Side-chain changes in an antibody Fv against SecB

The target is the protein-export chaperone SecB from Porphyromonas: MAGQGKAATFTLKSYRFLQVSMDFEAQEGATLSVSFDPYGEYSKATGEYKLRLITRVSSEEKEFISTTLQVVFGFTEPIELSEIPDYFYPNCMAIVFPYVRSFLSTLSLQANVPPIILPIINFSDLQGLLKRNTKEVE

The starting Fv, numbered sequentially along each chain: VH: QVQLVQSGAEVKKPGASVKVSCKASGYNFTTLTINWVRQAPGQGLEWMGEILPLDGNTYYDEKFQGRVTMTRDTSISTAYMELSRLRSDDTAVYYCARTGANSSGDLLYWGQGTTVTVSS VL: DIQMTQSPSFLSASVGDRVTITCRASQSVSSFLAWYQQKPEKAPKRLIYKASTLSSGVPSRFSGSGSGTEFTLTISSLQPEDFATYYCQQQEKLPDTFGQGTKLEIK

Here is the predicted structure of the unmutated complex.
């Protein structure tokens, strides 16, 4: 098991959608795909982990929606970046995914296009990407 | 249609700096990383670093740390790579490339390359 | 840093041959591996990403397999236009290192 085996002591402090891009001039009936590009910044000084989760919905060559969700998590005590438990990475994304799902459903519904409803996502497949994209900041 | 267009060839003397531009079009510039990769004559590809245009965060290969600076100007959808204290072994073609969706780090769209020649 | 080693470094084959190029990582990269084709004086072209997913517009004779530390690019029936240098690249851990390349020549 990766990580230290201790219970995670972190909380969700805040979230905000930083950027939303929409373009619904795509052809009807197109097969949609969804992708996620997660990024992280960790400050040992504050114990805060900032997740930026970029979600894109597209068909073939055309992007319909992209969103950037920024999330701040706080660890109870400042720890080294290397001490963040491996289970944090998939869990932090899973915790905030319902916000992304709800936001996309709301946007598509209000735009009077067929609702975009994201499927259940297994974020264990993205934990490596988030770890790779996590940088320590001052 | 996604396109990355780089600035033209440069000839520099040792000790100088070079700044290569990469203008992006056909997609939302801010949400996908731009990577810089170089290739010396007759050699393989060498990853230099990346930048996320949204916030300007970068990661540089240790080999270039202290000599490379990657920046962007989101108002004109352009990324920049500046390499300082040039040496003759920095002679190479420099590419910018954009990652593919769903796979941060794999490089789907490539610029045409910028030849930088460092000679006295 | 994760070292990526390709074999062979040079390969000569005939049109119609099945060609296999191997990429080995110094530590697991899971499935975060891409394959590129580069022709002389051209930028690289992504062929395969996530170890086995074929890029749009790439002929089906190209395929990728493997996970962890061992990966294979296969060309099932070599064509004259496949003369190029091939690179693997991992994306599991920054810096995103490339293999040294495999130059493929057509007999």
């Amino acid at each position: 098991m990766a990580g230290q085996g201790k219970a995670a002591t972190f909380t969700l402090k805040s979230y905000r959608f930083l950027q939303v891009s929409m373009d619904f001039e795509a052809q009807e009936g197109a097969t949609l795909s969804v992708s996620f590009d997660p990024y992280g910044e960790y400050s040992k000084a504050t114990g805060e982990y900032k997740l930026r989760l970029i979600t894109r919905v597209s068909s073939e060559e055309k992007e319909f929606i992209s969103t950037t969700l920024q999330v701040v998590f706080g660890f109870t005590e400042p720890i080294e970046l290397s001490e963040i438990p491996d289970y944090f990475y998939p869990n932090c994304m899973a915790i905030v995914f319902p916000y992304v799902r709800s936001f996309l459903s709301t946007l598509s519904l209000q735009a009077n296009v067929p609702p975009i409803i994201l499927p259940i996502i297994n974020f264990s497949d993205l934990q490596g990407l988030l770890k790779r994209n996590t940088k320590e900041v001052e | 249609q996604v396109q990355l267009v780089q600035s033209g060839a440069e000839v520099k003397k040792p000790g100088a700096s070079v700044k290569v531009s990469c203008k992006a079009s056909g997609y939302n510039f801010t949400t996908l990383t731009i990577n810089w990769v170089r290739q010396a004559p007759g050699q393989g590809l060498e990853w230099m670093g990346e930048i996320l245009p949204l916030d300007g965060n970068t990661y540089y290969d240790e080999k270039f740390q202290g000599r490379v600076t990657m920046t962007r100007d989101t108002s004109i959808s352009t990324a920049y790579m500046e390499l300082s204290r040039l040496r003759s072994d920095d002679t190479a073609v420099y590419y910018c490339a954009r990652t593919g969706a769903n796979s941060s780090g794999d490089l789907l769209y490539w610029g045409q390359g910028t030849t930088v020649t460092v000679s006295s | 840093d994760i070292q990526m080693t390709q074999s062979p470094s040079f390969l000569s084959a005939s049109v119609g041959d099945r060609v296999t190029i191997t990429c080995r990582a110094s530590q697991s990269v899971s499935s975060f591996l891409a394959w590129y084709q580069q022709k002389p004086e051209k930028a690289p072209k992504r062929l395969i990403y996530k170890a086995s997913t074929l890029s749009s517009g790439v002929p089906s004779r190209f395929s990728g397999s493997g996970s962890g530390t061992e990966f294979t690019l296969t060309i099932s029936s070599l064509q004259p236009e496949d003369f190029a240098t091939y690179y693997c690249q991992q994306q599991e851990k920054l810096p995103d290192t490339f293999g040294q390349g495999t130059k493929l020549e057509i007999k």

All structures and binding outcomes here are computed predictions, not measurements.

Mutant 1. Problem: State whether VH Ser104Ile is favourable or unfavourable for binding. Solution: Unfavourable, by prediction. This CDR-H3 change replaces a small hydroxyl side chain with a branched hydrophobic one. Neither Fv can be placed reliably on SecB, so contacts cannot explain the loss. The starting design remains the running best.

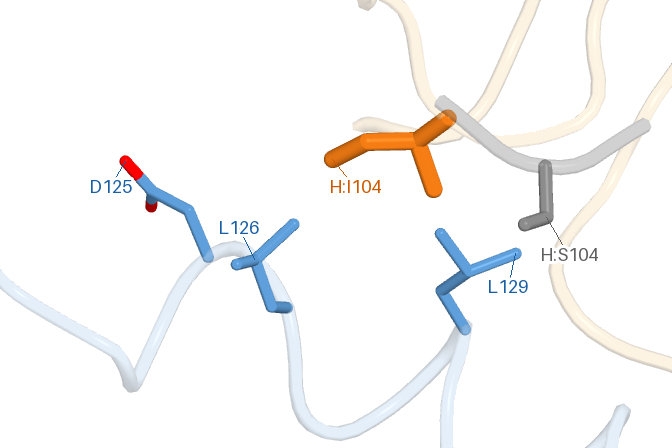
VH Ser104Ile near SecB Asp125, Leu126 and Leu129, with the old binder laid onto the new pose, the old side chain gray, the new one orange and target residues blue. Only one of the repeated predictions is pictured each time, with dashes for its possible hydrogen bonds; the discussion ignores those that don't recur across predictions.

Mutant 2. Problem: Is this binder improved by VH Thr33Asp? Solution: It appears not; predicted binding worsens. The change adds a negative charge to CDR-H1, but the binding geometry is uncertain before and after, leaving the cause open. Threonine stays.

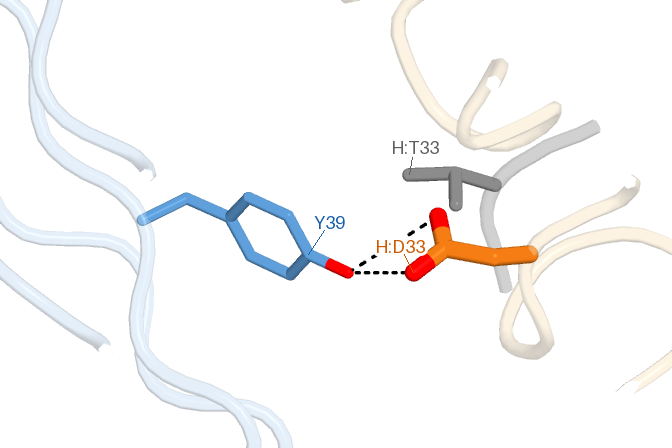
VH Thr33Asp with SecB Tyr39.

Mutant 3. Problem: VL Lys93Gln: keep or toss, binding-wise? Solution: Either; computed binding is about the same. CDR-L3 loses a positive charge while keeping a long polar side chain, and the Fv still has no dependable placement. The running best retains lysine.

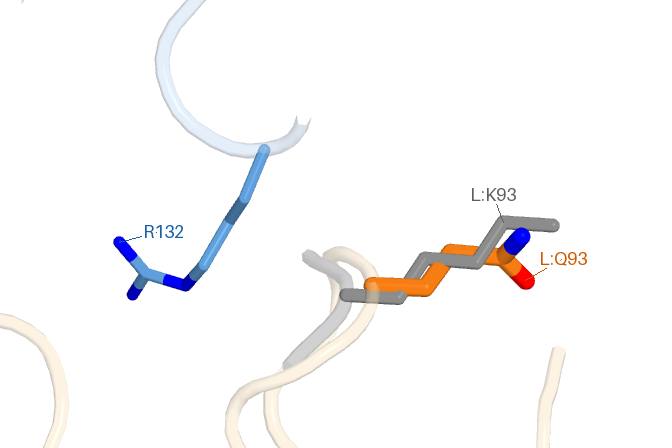
VL Lys93Gln with SecB Arg132.

Mutant 4. Problem: Does VH Leu32Tyr reduce the binder's affinity for the target? Solution: No, predicted affinity rises greatly. The Fv now takes a well-defined position, in which this CDR-H1 tyrosine lies against SecB Arg56 and hydrogen-bonds to both that arginine and SecB Glu63. A flat ring with a polar tip probably suits this charged patch better than leucine, whose side chain cannot hydrogen-bond. This mutant becomes the running best.

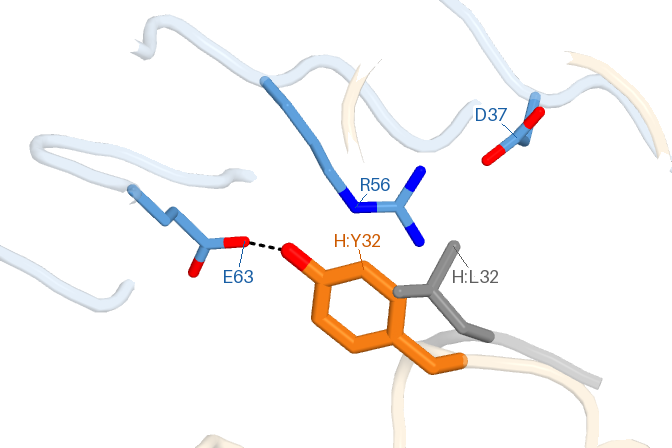
VH Leu32Tyr with SecB Asp37, Arg56 and Glu63.

Mutant 5. Problem: Would one anticipate the VH Thr33Tyr mutant to bind less well than the running best? Solution: Yes, much weaker binding is anticipated. The CDR-H1 threonine only grazes SecB Tyr39, yet with tyrosine the model loses its clear placement. The ring may be too large, though the earlier loss with aspartate suggests that size is not the only constraint. Threonine stays.

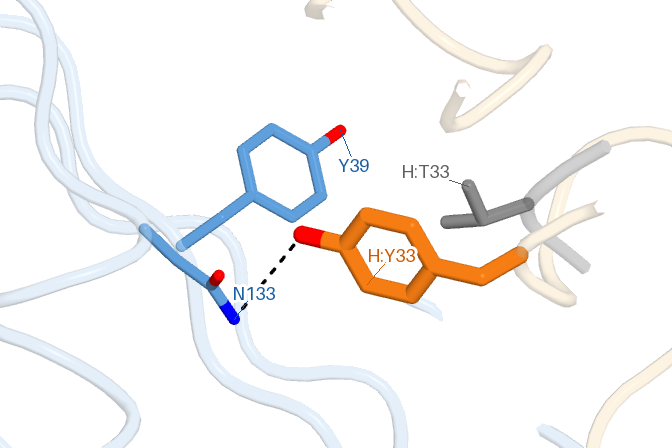
VH Thr33Tyr with SecB Tyr39 and Asn133.

Mutant 6. Problem: Will VL Leu94Trp let the binder engage the target more strongly? Solution: No, about as strongly in the model. The CDR-L3 leucine rests against SecB Arg132. Tryptophan keeps that contact and reaches SecB Asn133, while VH Asn28 gains a hydrogen bond to SecB Gln19. The added contacts bring no evident benefit, and leucine is retained.

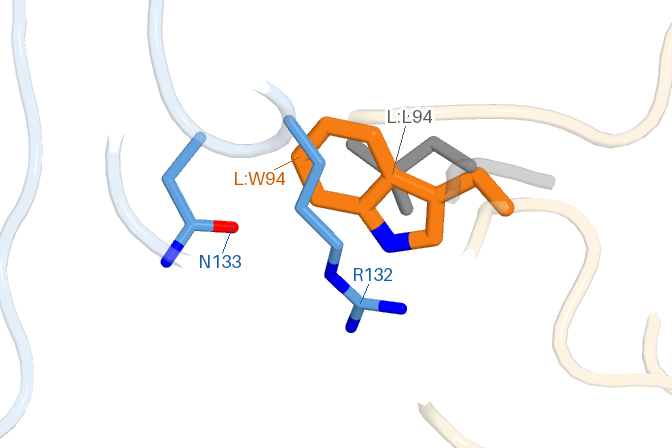
VL Leu94Trp with SecB Arg132 and Asn133.

Mutant 7. Problem: State whether VH Tyr32Lys is favourable or unfavourable for binding. Solution: Strongly unfavourable, as computed. Tyrosine hydrogen-bonds to SecB Arg56 and Glu63, whereas the lysine mutant cannot be positioned with confidence. Lysine could in principle pair with the glutamate, but it has no ring to lay against the arginine and may be repelled by it. Tyrosine stays.

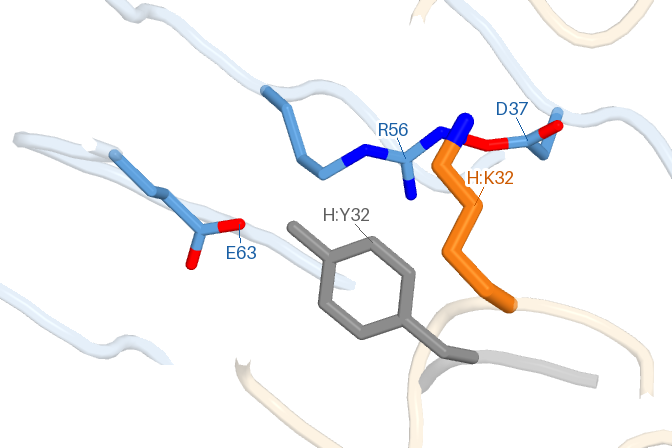
VH Tyr32Lys with SecB Asp37, Arg56 and Glu63.

Mutant 8. Problem: Is this binder improved by VH Thr31Trp? Solution: It appears not; modelled binding worsens sharply. This CDR-H1 threonine sits against Ile54 on a SecB strand, and its backbone hydrogen-bonds to SecB Arg56. With tryptophan the placement becomes unreliable, perhaps because the bulky indole prevents such a close approach. The change is dropped.

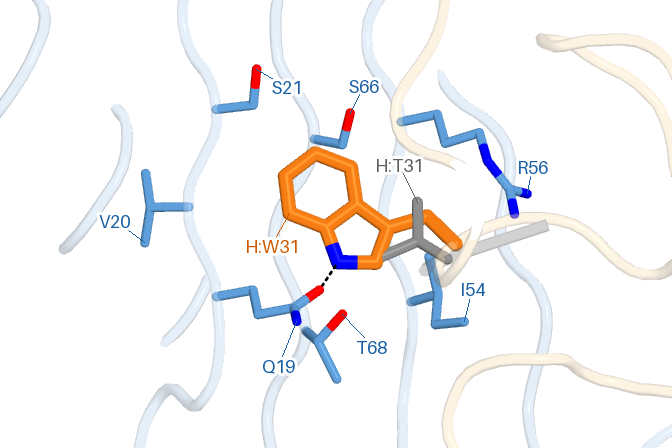
VH Thr31Trp with SecB residues including Gln19, Ser21, Ile54 and Arg56.

Mutant 9. Problem: VH Asp55Gln: keep or toss, binding-wise? Solution: Toss; predicted binding worsens. The CDR-H2 aspartate forms a salt bridge with SecB Arg52 but also lies near the like-charged SecB Glu41. Neutral glutamine removes both charge interactions and simply leans on the arginine. The bridge seems to be worth more than relief from the repulsion.

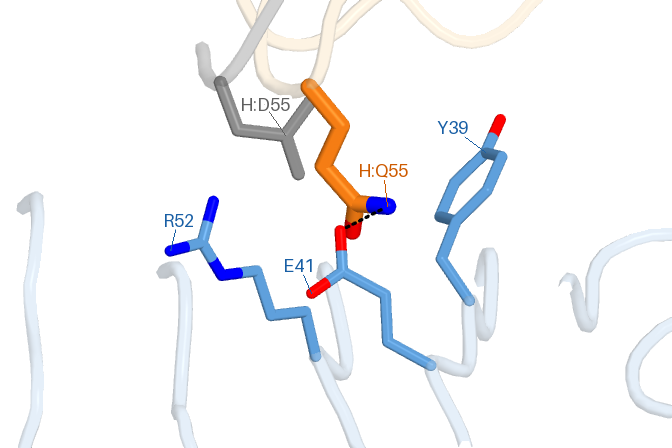
VH Asp55Gln with SecB Tyr39, Glu41 and Arg52.

Mutant 10. Problem: Does VL Gln91Asp reduce the binder's affinity for the target? Solution: Yes, computed affinity decreases. Both CDR-L3 side chains merely brush SecB Arg132, so the new charge makes no salt bridge to it. VH Asn102 gains a hydrogen bond to SecB Glu61, which does not explain a loss. Partly burying an unpaired carboxylate may be the cost. Glutamine stays.

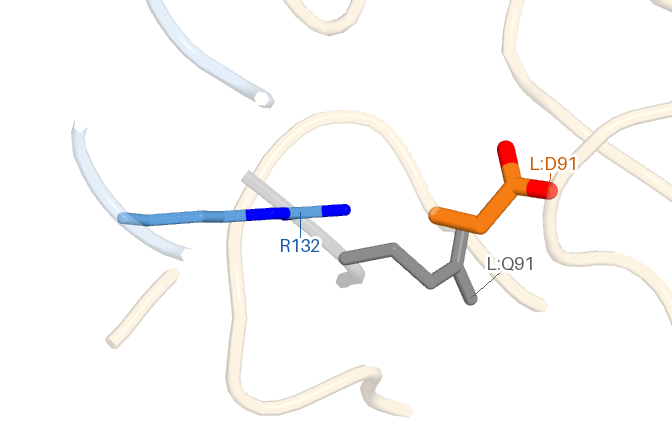
VL Gln91Asp with SecB Arg132.

Mutant 11. Problem: Would one anticipate the VH Gly105Met mutant to bind less well than the running best? Solution: No; better binding is predicted. The CDR-H3 glycine makes no lasting contact with the target, while methionine settles against Leu129 and Arg132 on a helical stretch of SecB. VH Asn102 also gains a hydrogen bond to SecB Glu61. The flexible, nonpolar methionine plausibly fills space that glycine leaves empty. This mutant becomes the running best.

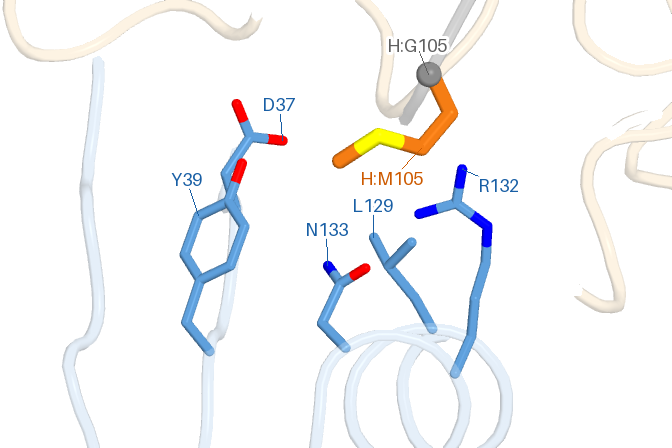
VH Gly105Met with SecB Asp37, Tyr39, Leu129, Arg132 and Asn133.

Mutant 12. Problem: Will VH Met105Tyr let the binder engage the target more strongly? Solution: No, less strongly, by prediction. Tyrosine preserves the contacts with SecB Leu129 and Arg132, and adds packing and a hydrogen bond with SecB Asn133. VL Phe32 also comes against that leucine. These gains do not account for the result; a rigid ring may simply fit less comfortably than a pliable chain. Methionine stays.

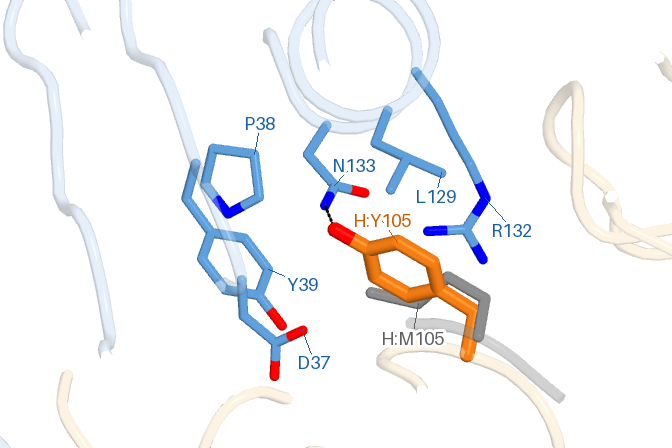
VH Met105Tyr with SecB residues including Tyr39, Leu129, Arg132 and Asn133.

Mutant 13. Problem: State whether VL Glu92Tyr is favourable or unfavourable for binding. Solution: Favourable, in the model. The CDR-L3 glutamate only skims SecB Gly128 and Arg132. Tyrosine lies against the glycine, whose lack of a side chain probably leaves room for a ring on the helix. Elsewhere, VH Tyr59 gains contact with SecB Asn133 and Lys135 and hydrogen-bonds to the asparagine's backbone, while VH Met105 loses its packing with SecB Arg132. The benefit may partly reflect this wider adjustment. This mutant becomes the running best.

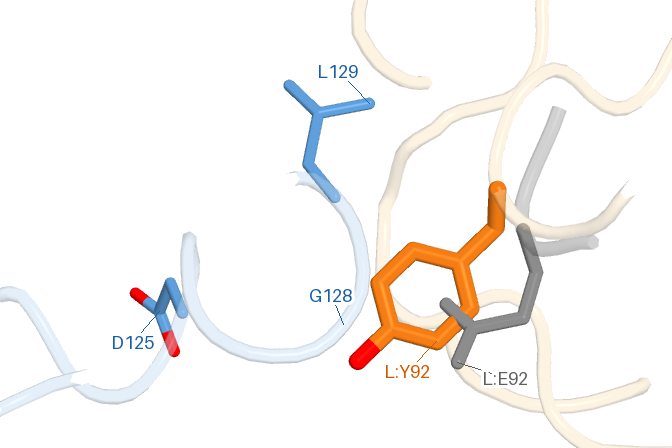
VL Glu92Tyr with SecB Asp125, Gly128 and Leu129.

Mutant 14. Problem: Is this binder improved by VL Asp96Ser? Solution: It appears not; predicted binding is far weaker. The CDR-L3 aspartate forms a salt bridge with SecB Arg132, whereas serine has no persistent target partner. The VH Thr58 backbone also loses its hydrogen bond to SecB Lys135, and VH Tyr59 loses its hold on SecB Asn133. The charge pair therefore seems to steady neighbouring contacts too. Aspartate stays.

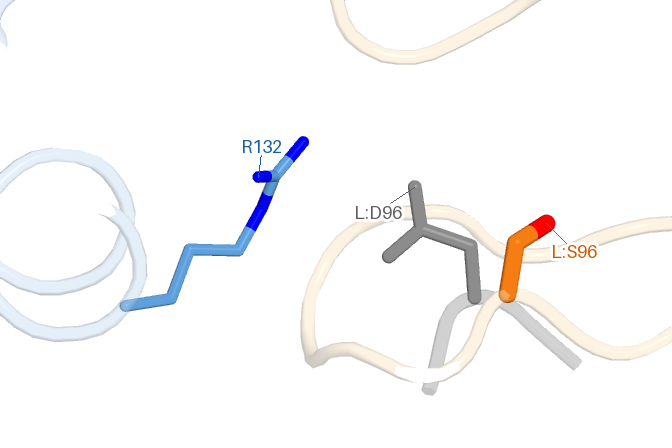
VL Asp96Ser with SecB Arg132.

Mutant 15. Problem: VL Phe32Ile: keep or toss, binding-wise? Solution: Toss; modelled binding worsens. The CDR-L1 phenylalanine presses against SecB Leu129, while isoleucine makes only a glancing contact with SecB Asp125. Though also hydrophobic, it probably lacks the ring's reach. A new contact between VH Ser104 and SecB Asp37 apparently does not compensate.

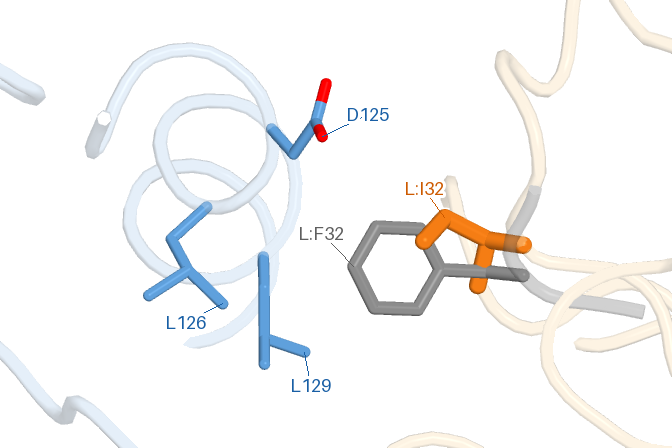
VL Phe32Ile with SecB Asp125, Leu126 and Leu129.

Mutant 16. Problem: Does VH Asn102Ser reduce the binder's affinity for the target? Solution: No, predicted affinity seems steady. The CDR-H3 asparagine hydrogen-bonds to SecB Ser58 and engages SecB Glu61 through packing and both side-chain and backbone hydrogen bonds. Serine retains only side-chain hydrogen bonding to the glutamate, which may be enough here. The running best keeps asparagine.

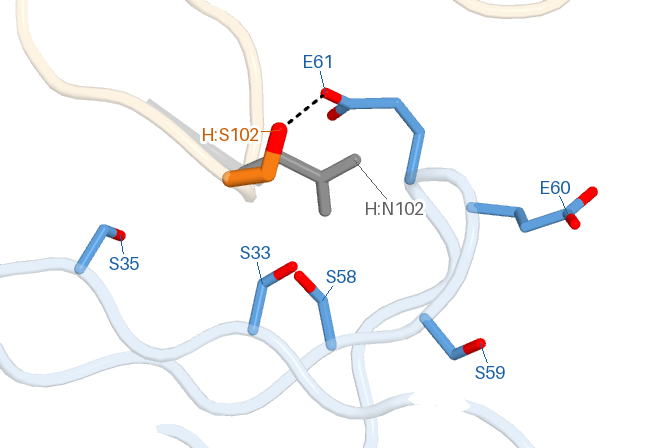
VH Asn102Ser with SecB residues including Ser35, Ser58 and Glu61.

The best design overall carries VH Leu32Tyr, VH Gly105Met and VL Glu92Tyr. Its interface is modelled with confidence, and it is predicted to bind far better than the starting Fv.

Its sequence: VH: QVQLVQSGAEVKKPGASVKVSCKASGYNFTTYTINWVRQAPGQGLEWMGEILPLDGNTYYDEKFQGRVTMTRDTSISTAYMELSRLRSDDTAVYYCARTGANSSMDLLYWGQGTTVTVSS VL: DIQMTQSPSFLSASVGDRVTITCRASQSVSSFLAWYQQKPEKAPKRLIYKASTLSSGVPSRFSGSGSGTEFTLTISSLQPEDFATYYCQQQYKLPDTFGQGTKLEIK

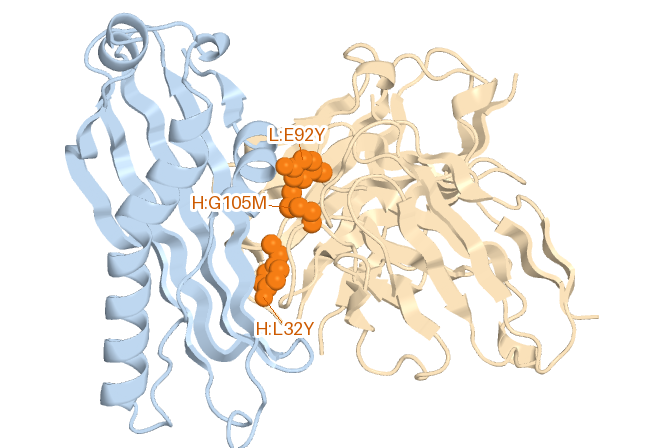
The whole final complex, with SecB pale blue, the Fv pale orange and the side chains from VH Leu32Tyr, VH Gly105Met and VL Glu92Tyr as orange spheres.

On SecB's strands, the predictions favour a hydrogen-bonding aromatic, VH Tyr32, against target Arg56 and Glu63, flanked by the compact, neutral VH Thr31 and Thr33. They also favour an acid, VH Asp55, paired with target Arg52. The SecB loop residue Glu61 draws hydrogen bonds from CDR-H3 and a salt bridge from framework VL Arg46; at VH position 102, either asparagine or serine serves.

On the helical side, the predictions strongly favour the acidic VL Asp96 opposite SecB Arg132, which also pairs with the untested VH Glu50. Target Leu129 is best met by the flexible VH Met105 and the aromatic VL Phe32, and target Gly128 by the ring of VL Tyr92.

The predictions disfavour large rings at VH positions 31 and 33, lysine at VH 32, tyrosine in place of VH Met105, isoleucine at VL 32, new acids at VH 33 or VL 91, and neutralising either salt-bridging aspartate. Extra contacts alone are a poor guide: the favoured side chains match the local shape and charge of SecB.